Mutations in a nanobody against DsrE

The target is the archaeal sulfur reduction protein DsrE.

Target sequence: MAKKTDYSKKSFLVIGTHGDEELEKATMTFACAGASTALGIRTKVFLTMNGVKLAQKGYAEKLKPVEGMAPVKQMMDAFLQSGGKIQVCIPCLESRGIDKNQFIDGVEFVNLMDFAAEAVDVDRVFTC

Starting nanobody, numbered sequentially along the chain: QVKLQESGGGLVQPGGSLRLSCASSVPLSSGLVMGWYRQAPGKQRELVAGIDPAFFLKYADSVKGRFTISRDDAKNTVFLQMNSLTTEDTAVYYCNAELVGGEPRPEYWGQGTQVTVSS

The predicted pose of the binder on its target:
């Protein structure tokens, strides 16, 4: 195999703040997360604000693809398959009246203190 | 090494559809830029469709609106849905993978699958 930079000890936290009200931003959350995992970077996506909607059962399936990009559902499935982790902001789901049982399997529910602690510990935090 | 296996080719009438599959021996999430190329007799191999690790899509102008590339990471498989086929689509179709992050960037090719569009 050709020489490849080893990012396996690096970590990113990608923040997703939008659902279907800003489809391109919602899509770029998982495009950026996918690019990160493709390089071998340990990656988590923290969904907050309207971004929490993306992890609801059935929600991503209904989103139309952004021009020139794959559907968000395909990106999310690939991200999870690669070992990526999705975190859902607890106060944000509560303020929207969404029960935890409405979310896809395998997501982590975190409060803002959990987010803050992890944001200090990862190599980079960013949003798309 | 990445091994690629195409399937789904065959003979079809104009206006018909085919779905090509390309199974990868390694996870697609391993930083692979996946693509479909084709080569008709007497012509150079040309890009048909591509999907990169950030999920950006490319299509040749001649296939836009008719062909759709997708991937299924659980199956380590890339698909090419080909609709509204014409005789100009007759070619051997090859799956290609490029590994990003390396220098040089290795390329891997499947053996090809024949698509023939004929009355």
């Amino acid at each position: 195999m050709a020489k490849k930079t080893d990012y396996s000890k690096k970590s990113f936290l990608v923040i997703g703040t939008h659902g279907d009200e800003e489809l391109e931003k919602a899509t770029m959350t998982f495009a950026c997360a996918g690019a990160s995992t493709a390089l071998g970077i340990r990656t988590k996506v923290f969904l907050t604000m309207n971004g929490v909607k993306l992890a609801q059962k059935g929600y991503a399936e209904k989103l139309k693809p952004v021009e020139g990009m794959a559907p968000v559902k395909q990106m999310m499935d690939a991200f999870l398959q690669s070992g990526g982790k999705i975190q859902v902001c607890i106060p944000c789901l509560e303020s929207r009246g969404i029960d935890k049982n409405q979310f896809i399997d395998g997501v982590e529910f975190v409060n803002l203190m959990d987010f803050a602690a992890e944001a200090v510990d990862v190599d980079r935090v960013f949003t798309c | 090494q990445v091994k690629l296996q195409e399937s789904g080719g065959g003979l079809v009438q104009p206006g018909g559809s085919l779905r090509l599959s390309c199974a990868s021996s390694v996870p697609l999430s391993s930083g692979l830029v996946m693509g479909w190329y084709r080569q008709a007799p007497g012509k150079q191999r040309e890009l048909v469709a591509g999907i990169d690790p950030a999920f950006f899509l490319k299509y040749a102008d001649s296939v836009k609106g008719r062909f759709t590339i997708s991937r299924d990471d659980a199956k380590n498989t890339v698909f090419l849905q080909m609709n509204s086929l014409t005789t100009e689509d007759t070619a051997v179709y090859y799956c290609n993978a490029e590994l990003v992050g390396g220098e040089p960037r290795p390329e891997y090719w499947g053996q090809g699958t024949q698509v023939t569009v004929s009355s």

The structures and binding effects described here may be plausible, but all are computed and none is measured.

1. F55A removes an aromatic ring from the binder's CDR2. F55 lies against target A70, Q74, M75 and A78, and its backbone forms a hydrogen bond with that of A70. By the model, the mutant is less likely to bind than the starting nanobody, which remains the working design. No reliable bound structure emerges, so there are no new contacts to read. A methyl group probably leaves too much of this largely nonpolar patch uncovered.

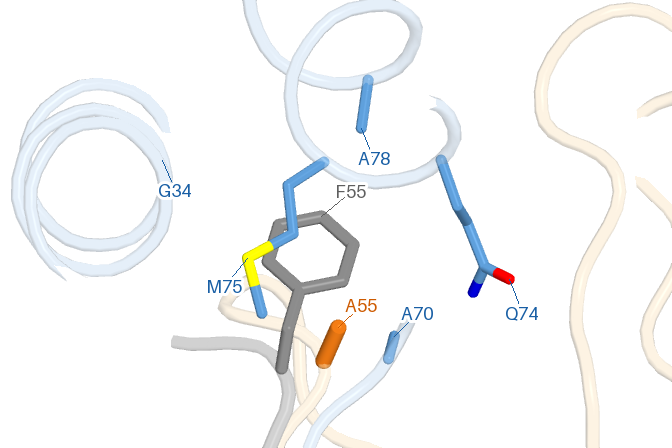
F55A near target G34, A70, Q74, M75 and A78, with the old side chain in gray, the new one in orange and target residues in blue. Only one of the repeated predictions is pictured each time, with dashes for its possible hydrogen bonds; only those that persist from model to model count as bonds in the text.

2. F55H puts a smaller, more polar ring in place of the phenyl group that meets target A70, Q74, M75 and A78. The model finds binding less likely, and F55 stays. Again the nanobody cannot be placed on the target with any certainty. A flat ring alone seems insufficient, perhaps because histidine's nitrogens are costly to bury against methionine and alanine.

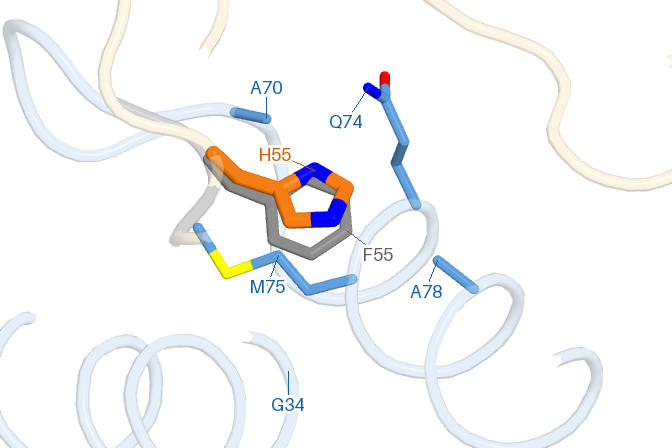
F55H with target G34, A70, Q74, M75 and A78.

3. S30H enlarges a CDR1 serine that only grazes target K4 and A38. This mutant is less likely to bind, by the model, and is set aside. Its position on the target is uncertain. Serine has little contact to lose, so the contacts do not explain the result; the ring may crowd the loop or alter its shape.

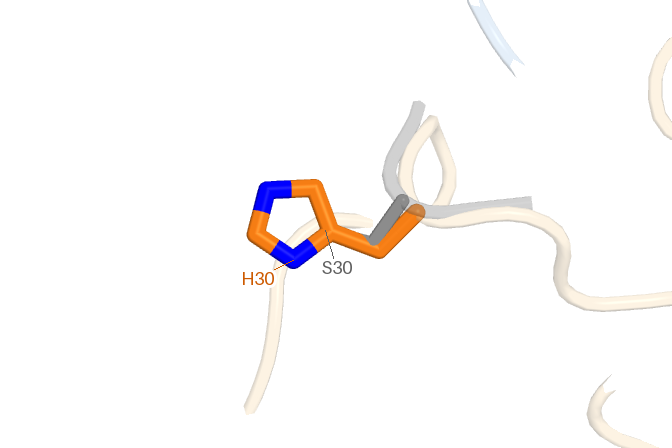
S30H in the binder, with no target residue near enough to draw.

4. I51T replaces a CDR2 isoleucine, in marginal contact with target A70 and Q74, with a smaller, polar residue. Predicted binding becomes less likely, so the working design keeps I51. The mutant gives no dependable complex. This position usually points into a nanobody's own core, and threonine may give poorer support to the loop that carries F55.

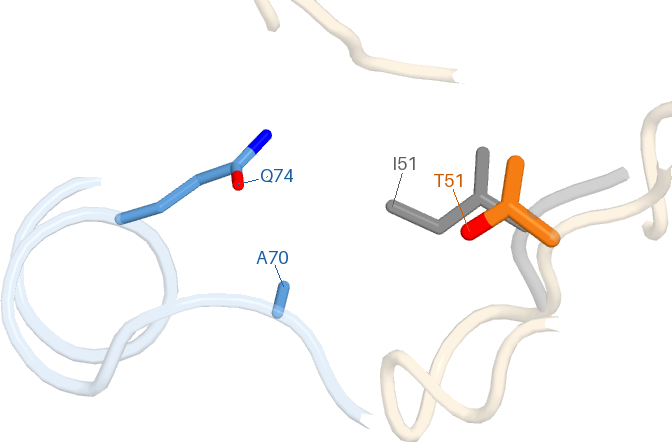
I51T beside target A70 and Q74.

5. P53I exchanges the CDR2 proline that rests on target A38 for a branched hydrophobic residue. The model rates the mutant about as likely to bind as the working design, and the mutation is not adopted. I53 rests on A38 as well. The proline ring appears dispensable, but the larger side chain finds no additional partner.

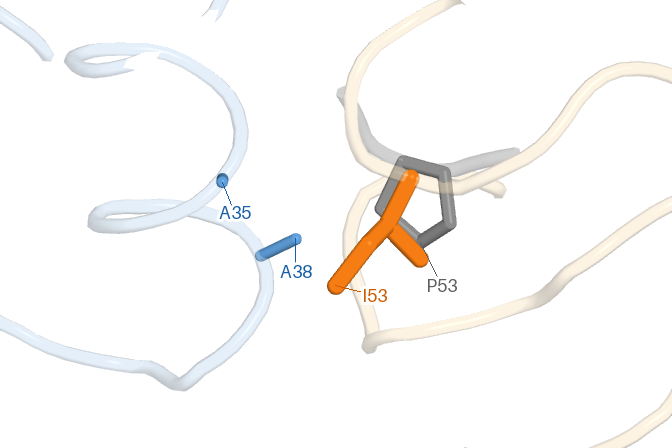
P53I next to target A35 and A38.

6. S29Y places a large aromatic residue in CDR1, where serine touches target S82. The mutant is more likely to bind, by the model, and becomes the working design. Y29 retains S82 and also reaches target Q81. Its ring plausibly covers more of the end of this target helix, while the hydroxyl suits the polar surroundings.

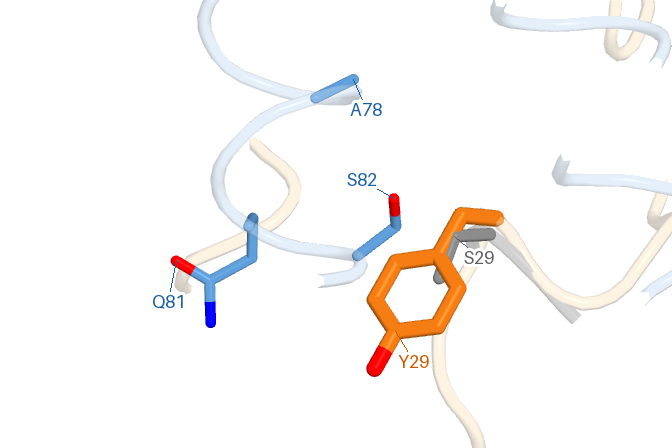
S29Y with target A78, Q81 and S82.

7. G102Y adds a side chain to a CDR3 glycine that just brushes target K4. Binding is more likely in the model, and Y102 joins Y29 in the working design. The tyrosine lies along target A2, K3 and K4 in the N-terminal tail. Binder G101 gains a main-chain hydrogen bond with target T5, and the one between binder E103 and target K3, seen in the starting complex, returns. The ring may give a flexible tail a surface to settle on, helping the two backbones pair.

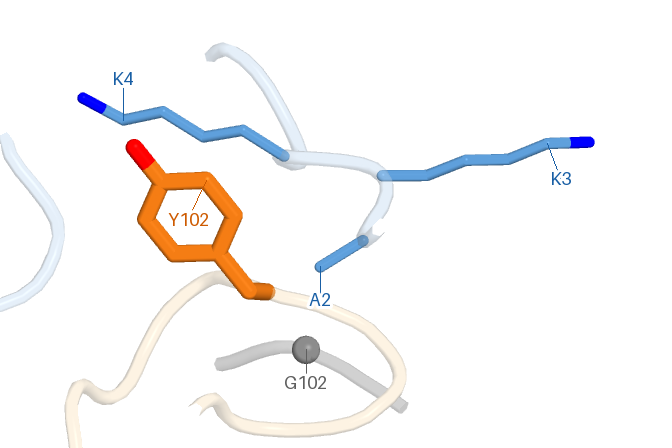
G102Y alongside target A2, K3 and K4.

8. R105E reverses the charge of a CDR3 residue that has no persistent contact with the target. By the model, this mutant is far more likely to bind, and the working design becomes S29Y/G102Y/R105E. E105 has no persistent contact either, but the interface shifts elsewhere. Binder Y29 gains target T37, Y102 trades target K4 for M1, and the backbone bond from G101 moves from target T5 to K4. Binder F55 loses target Q74. No direct contact at position 105 explains so large a gain. One possibility is longer-range electrostatics, since a more negative CDR3 should be a better neighbor for a tail bearing K3 and K4.

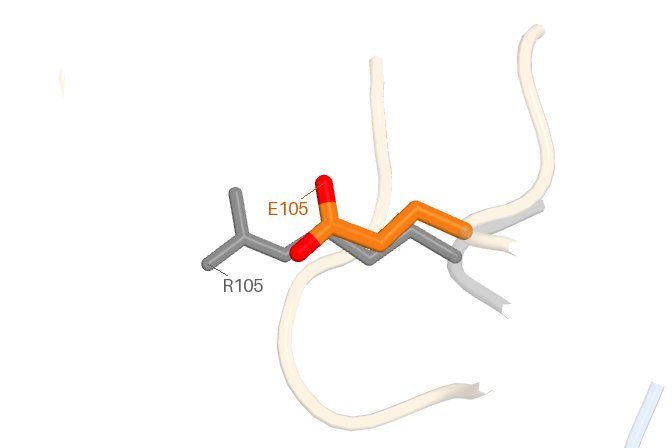
R105E in the binder, with no target residue within drawing distance.

9. S30V introduces a small hydrophobic side chain where the binder's serine now skims only target A38. The modelled likelihood of binding is essentially unchanged, and S30 is retained. V30 makes the same glancing contact. Taken with S30H, this suggests a peripheral position that tolerates a compact residue but has little to gain from it.

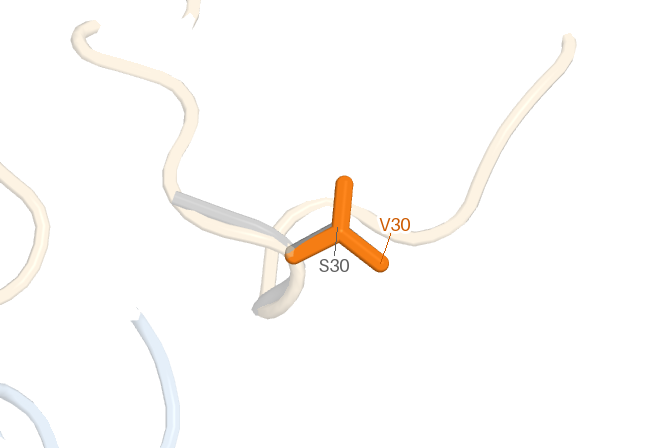
S30V, with no target residue close enough to appear.

10. P106W substitutes a bulky indole for the CDR3 proline that sits against target M1. The model makes this mutant far less likely to bind, and P106 stays. W106 still meets M1, as binder L99 now does too, while binder Y29 loses target T37. These modest changes hardly account for the size of the drop. Proline may hold CDR3 in a shape that suits the target's tail, or tryptophan may simply be too large.

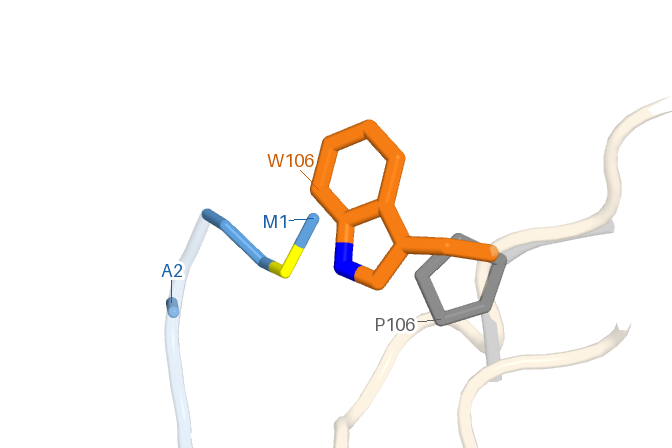
P106W near target M1 and A2.

11. Y29R swaps the binder tyrosine that spans target T37, Q81 and S82 for a long, positively charged residue. Binding is far less likely by the model, so the working design keeps Y29. R29 holds only S82. Binder D73 also loses its contact with target Q81, although the backbone of binder A74 gains a hydrogen bond to that residue. A flexible, charged chain probably cannot bridge the two target helices as the ring does.

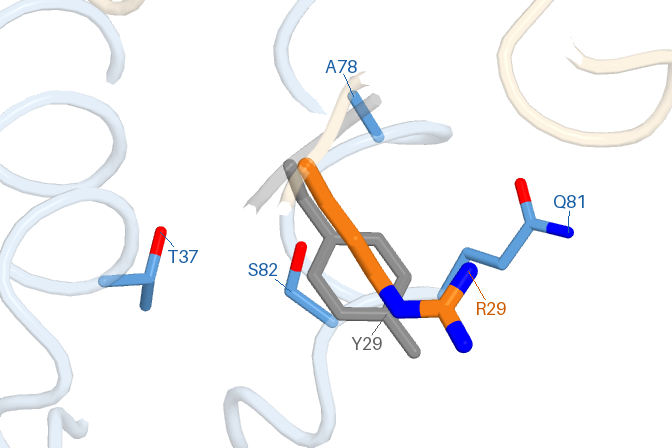
Y29R with target T37, A78, Q81 and S82.

12. G101A adds a methyl group to the CDR3 glycine whose backbone pairs with that of target K4. The mutant is neither clearly more nor less likely to bind in the model, and it is not carried forward. A101 preserves the bond. Target K4 also gains a hydrogen bond from the backbone of binder V100 and a salt bridge with binder E105. Such polar contacts may only repay the cost of shedding water and ordering a lysine, which would leave no net benefit.

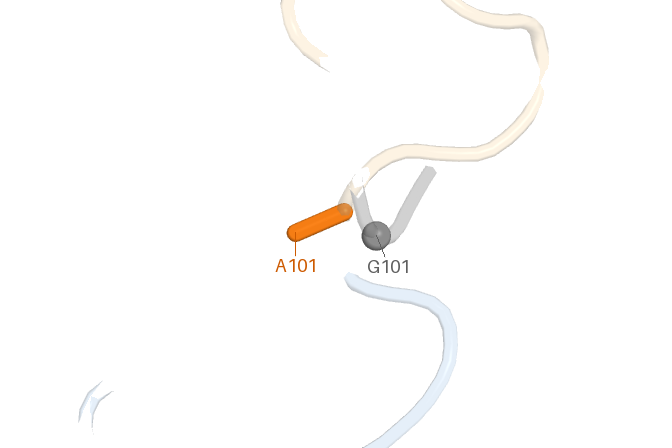
G101A in the binder, with no target residue near enough to show.

13. P53V puts a compact, branched residue in place of the binder proline on target A38. The model judges the mutant more likely to bind, and V53 enters the working design. Valine keeps the A38 contact, and nearby binder F56 now reaches target M28. Removing proline cannot be the whole explanation, because isoleucine makes no difference in mutant 5. Valine's smaller size may let CDR2 sit more snugly, though the two mutations are made in different working designs.

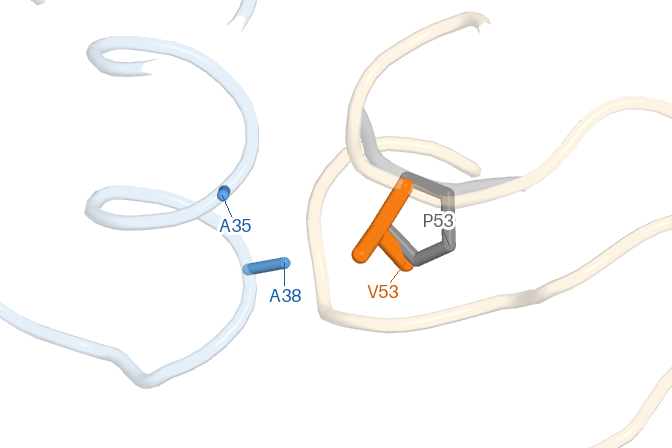
P53V next to target A35 and A38.

14. F55I replaces the binder's ring with a branched aliphatic side chain. In the working design, F55 covers target A70, M75 and A78 and shares a backbone hydrogen bond with A70. The mutant is far less likely to bind, by the model, and is dropped. As with alanine and histidine, no trustworthy bound arrangement is found. Hydrophobicity alone appears inadequate without the reach and flat shape of the phenyl ring.

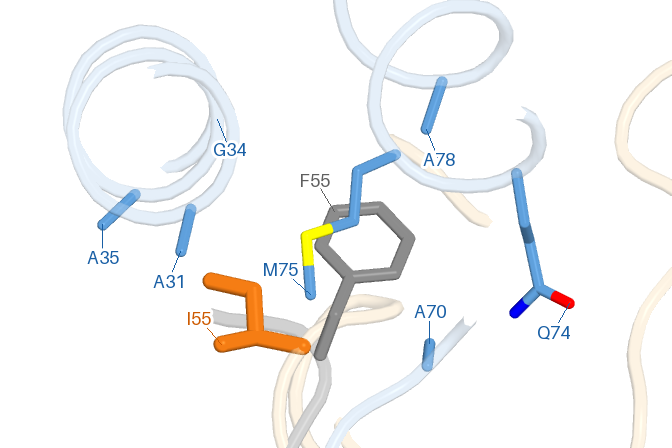
F55I among target A31, G34, A35, A70, Q74, M75 and A78.

15. F55W enlarges the aromatic group that lies on target A70, M75 and A78. Predicted binding is far less likely, and phenylalanine remains. W55 keeps those contacts and the backbone bond, and adds target Q74, while binder Y29 gains a hydrogen bond to the backbone of target Q81. However, binder Y29, F56 and R71 no longer rest against target T37, M28 and Q74, respectively. The indole seems to fit only by displacing the surrounding interface.

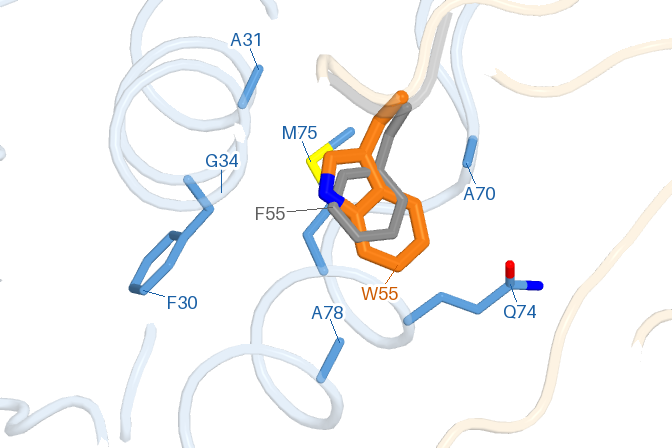
F55W among target F30, A31, G34, A70, Q74, M75 and A78.

16. Y29V shortens the CDR1 side chain that contacts target T37, Q81 and S82. In the model, the mutant is far less likely to bind, leaving the working design unchanged. V29 touches target A78, Q81 and S82, all on one helix, but misses T37. Binder F55 gains target Q74, binder V100 gains target A38, and binder D73 exchanges its packing against target Q81 for a hydrogen bond from its backbone. Both valine and arginine lose T37, which supports the idea that spanning the two helices matters.

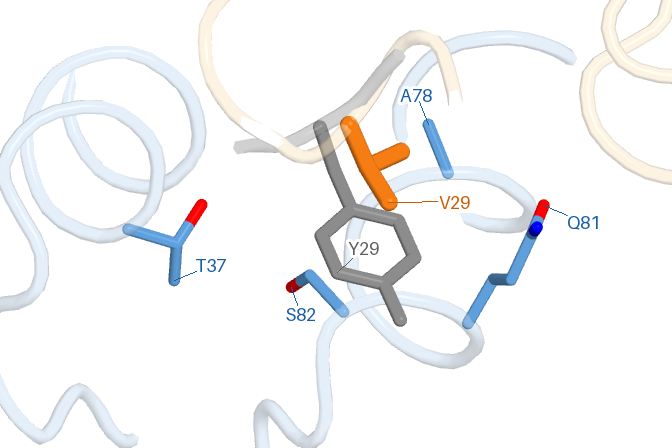
Y29V with target T37, A78, Q81 and S82.

17. L57F brings an aromatic ring to the CDR2 position that lies along target G68, M69 and A70 and pairs its backbone with G68. The model finds binding far less likely, so L57 is kept. F57 preserves all of these local contacts, but binder Y29, R71 and D73 lose their packing against target T37, Q74 and A78, respectively. Binder F55 regains target Q74, Y102 regains target K4, and G101 bonds to the backbone of target T5. The larger, stiffer side chain may tilt the nanobody into a poorer overall fit.

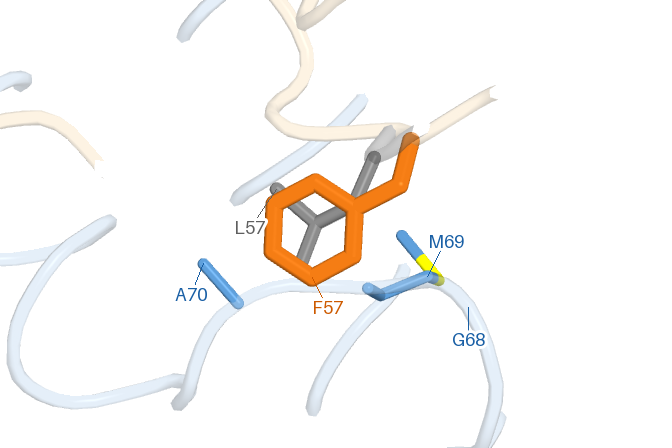
L57F beside target G68, M69 and A70.

The best design overall is S29Y/P53V/G102Y/R105E. By the model, it is far more likely to bind than the starting nanobody, and its interface is predicted with confidence.

Final sequence: QVKLQESGGGLVQPGGSLRLSCASSVPLYSGLVMGWYRQAPGKQRELVAGIDVAFFLKYADSVKGRFTISRDDAKNTVFLQMNSLTTEDTAVYYCNAELVGYEPEPEYWGQGTQVTVSS

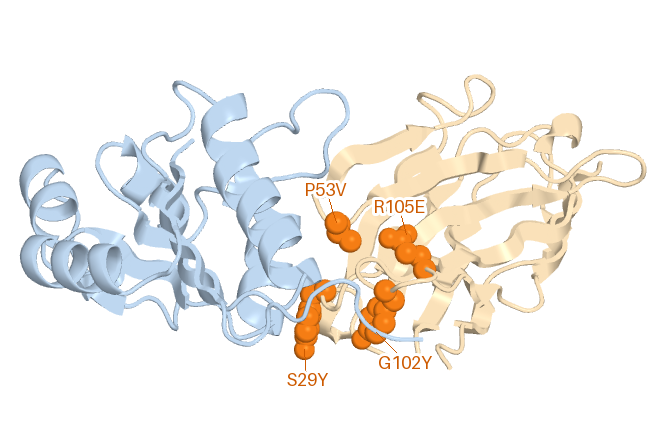
The whole final complex, with the target in pale blue, the binder in pale orange and the side chains changed by S29Y/P53V/G102Y/R105E as orange spheres.

Against DsrE, the predictions favor a closely fitted hydrophobic CDR2. Binder position 55 does best with phenylalanine on target A70, M75 and A78, and position 57 with leucine along target G68 to A70, each also making a backbone hydrogen bond. A compact valine at binder position 53 suits target A38, with binder A54 on target A31 and F56 on target M28 and M69. Framework residues R71 and D73 meet the target helix from Q74 to Q81. Binder positions 54, 56, 71 and 73 are not varied, so their preferences are untested.

Around this center, the predictions favor tyrosine at binder position 29 to link target T37 with Q81 and S82. For the target's N-terminal tail, they favor a CDR3 that offers backbone hydrogen bonds at 101 and 103, tyrosine at 102, proline at 106, and glutamate over arginine at 105. They argue against a smaller, more polar, aliphatic or larger replacement for F55, arginine or valine at 29, a polar threonine at 51, and aromatic rings at 30, 57 or 106. They also caution against bulk that preserves a residue's own contacts while loosening those elsewhere in the interface.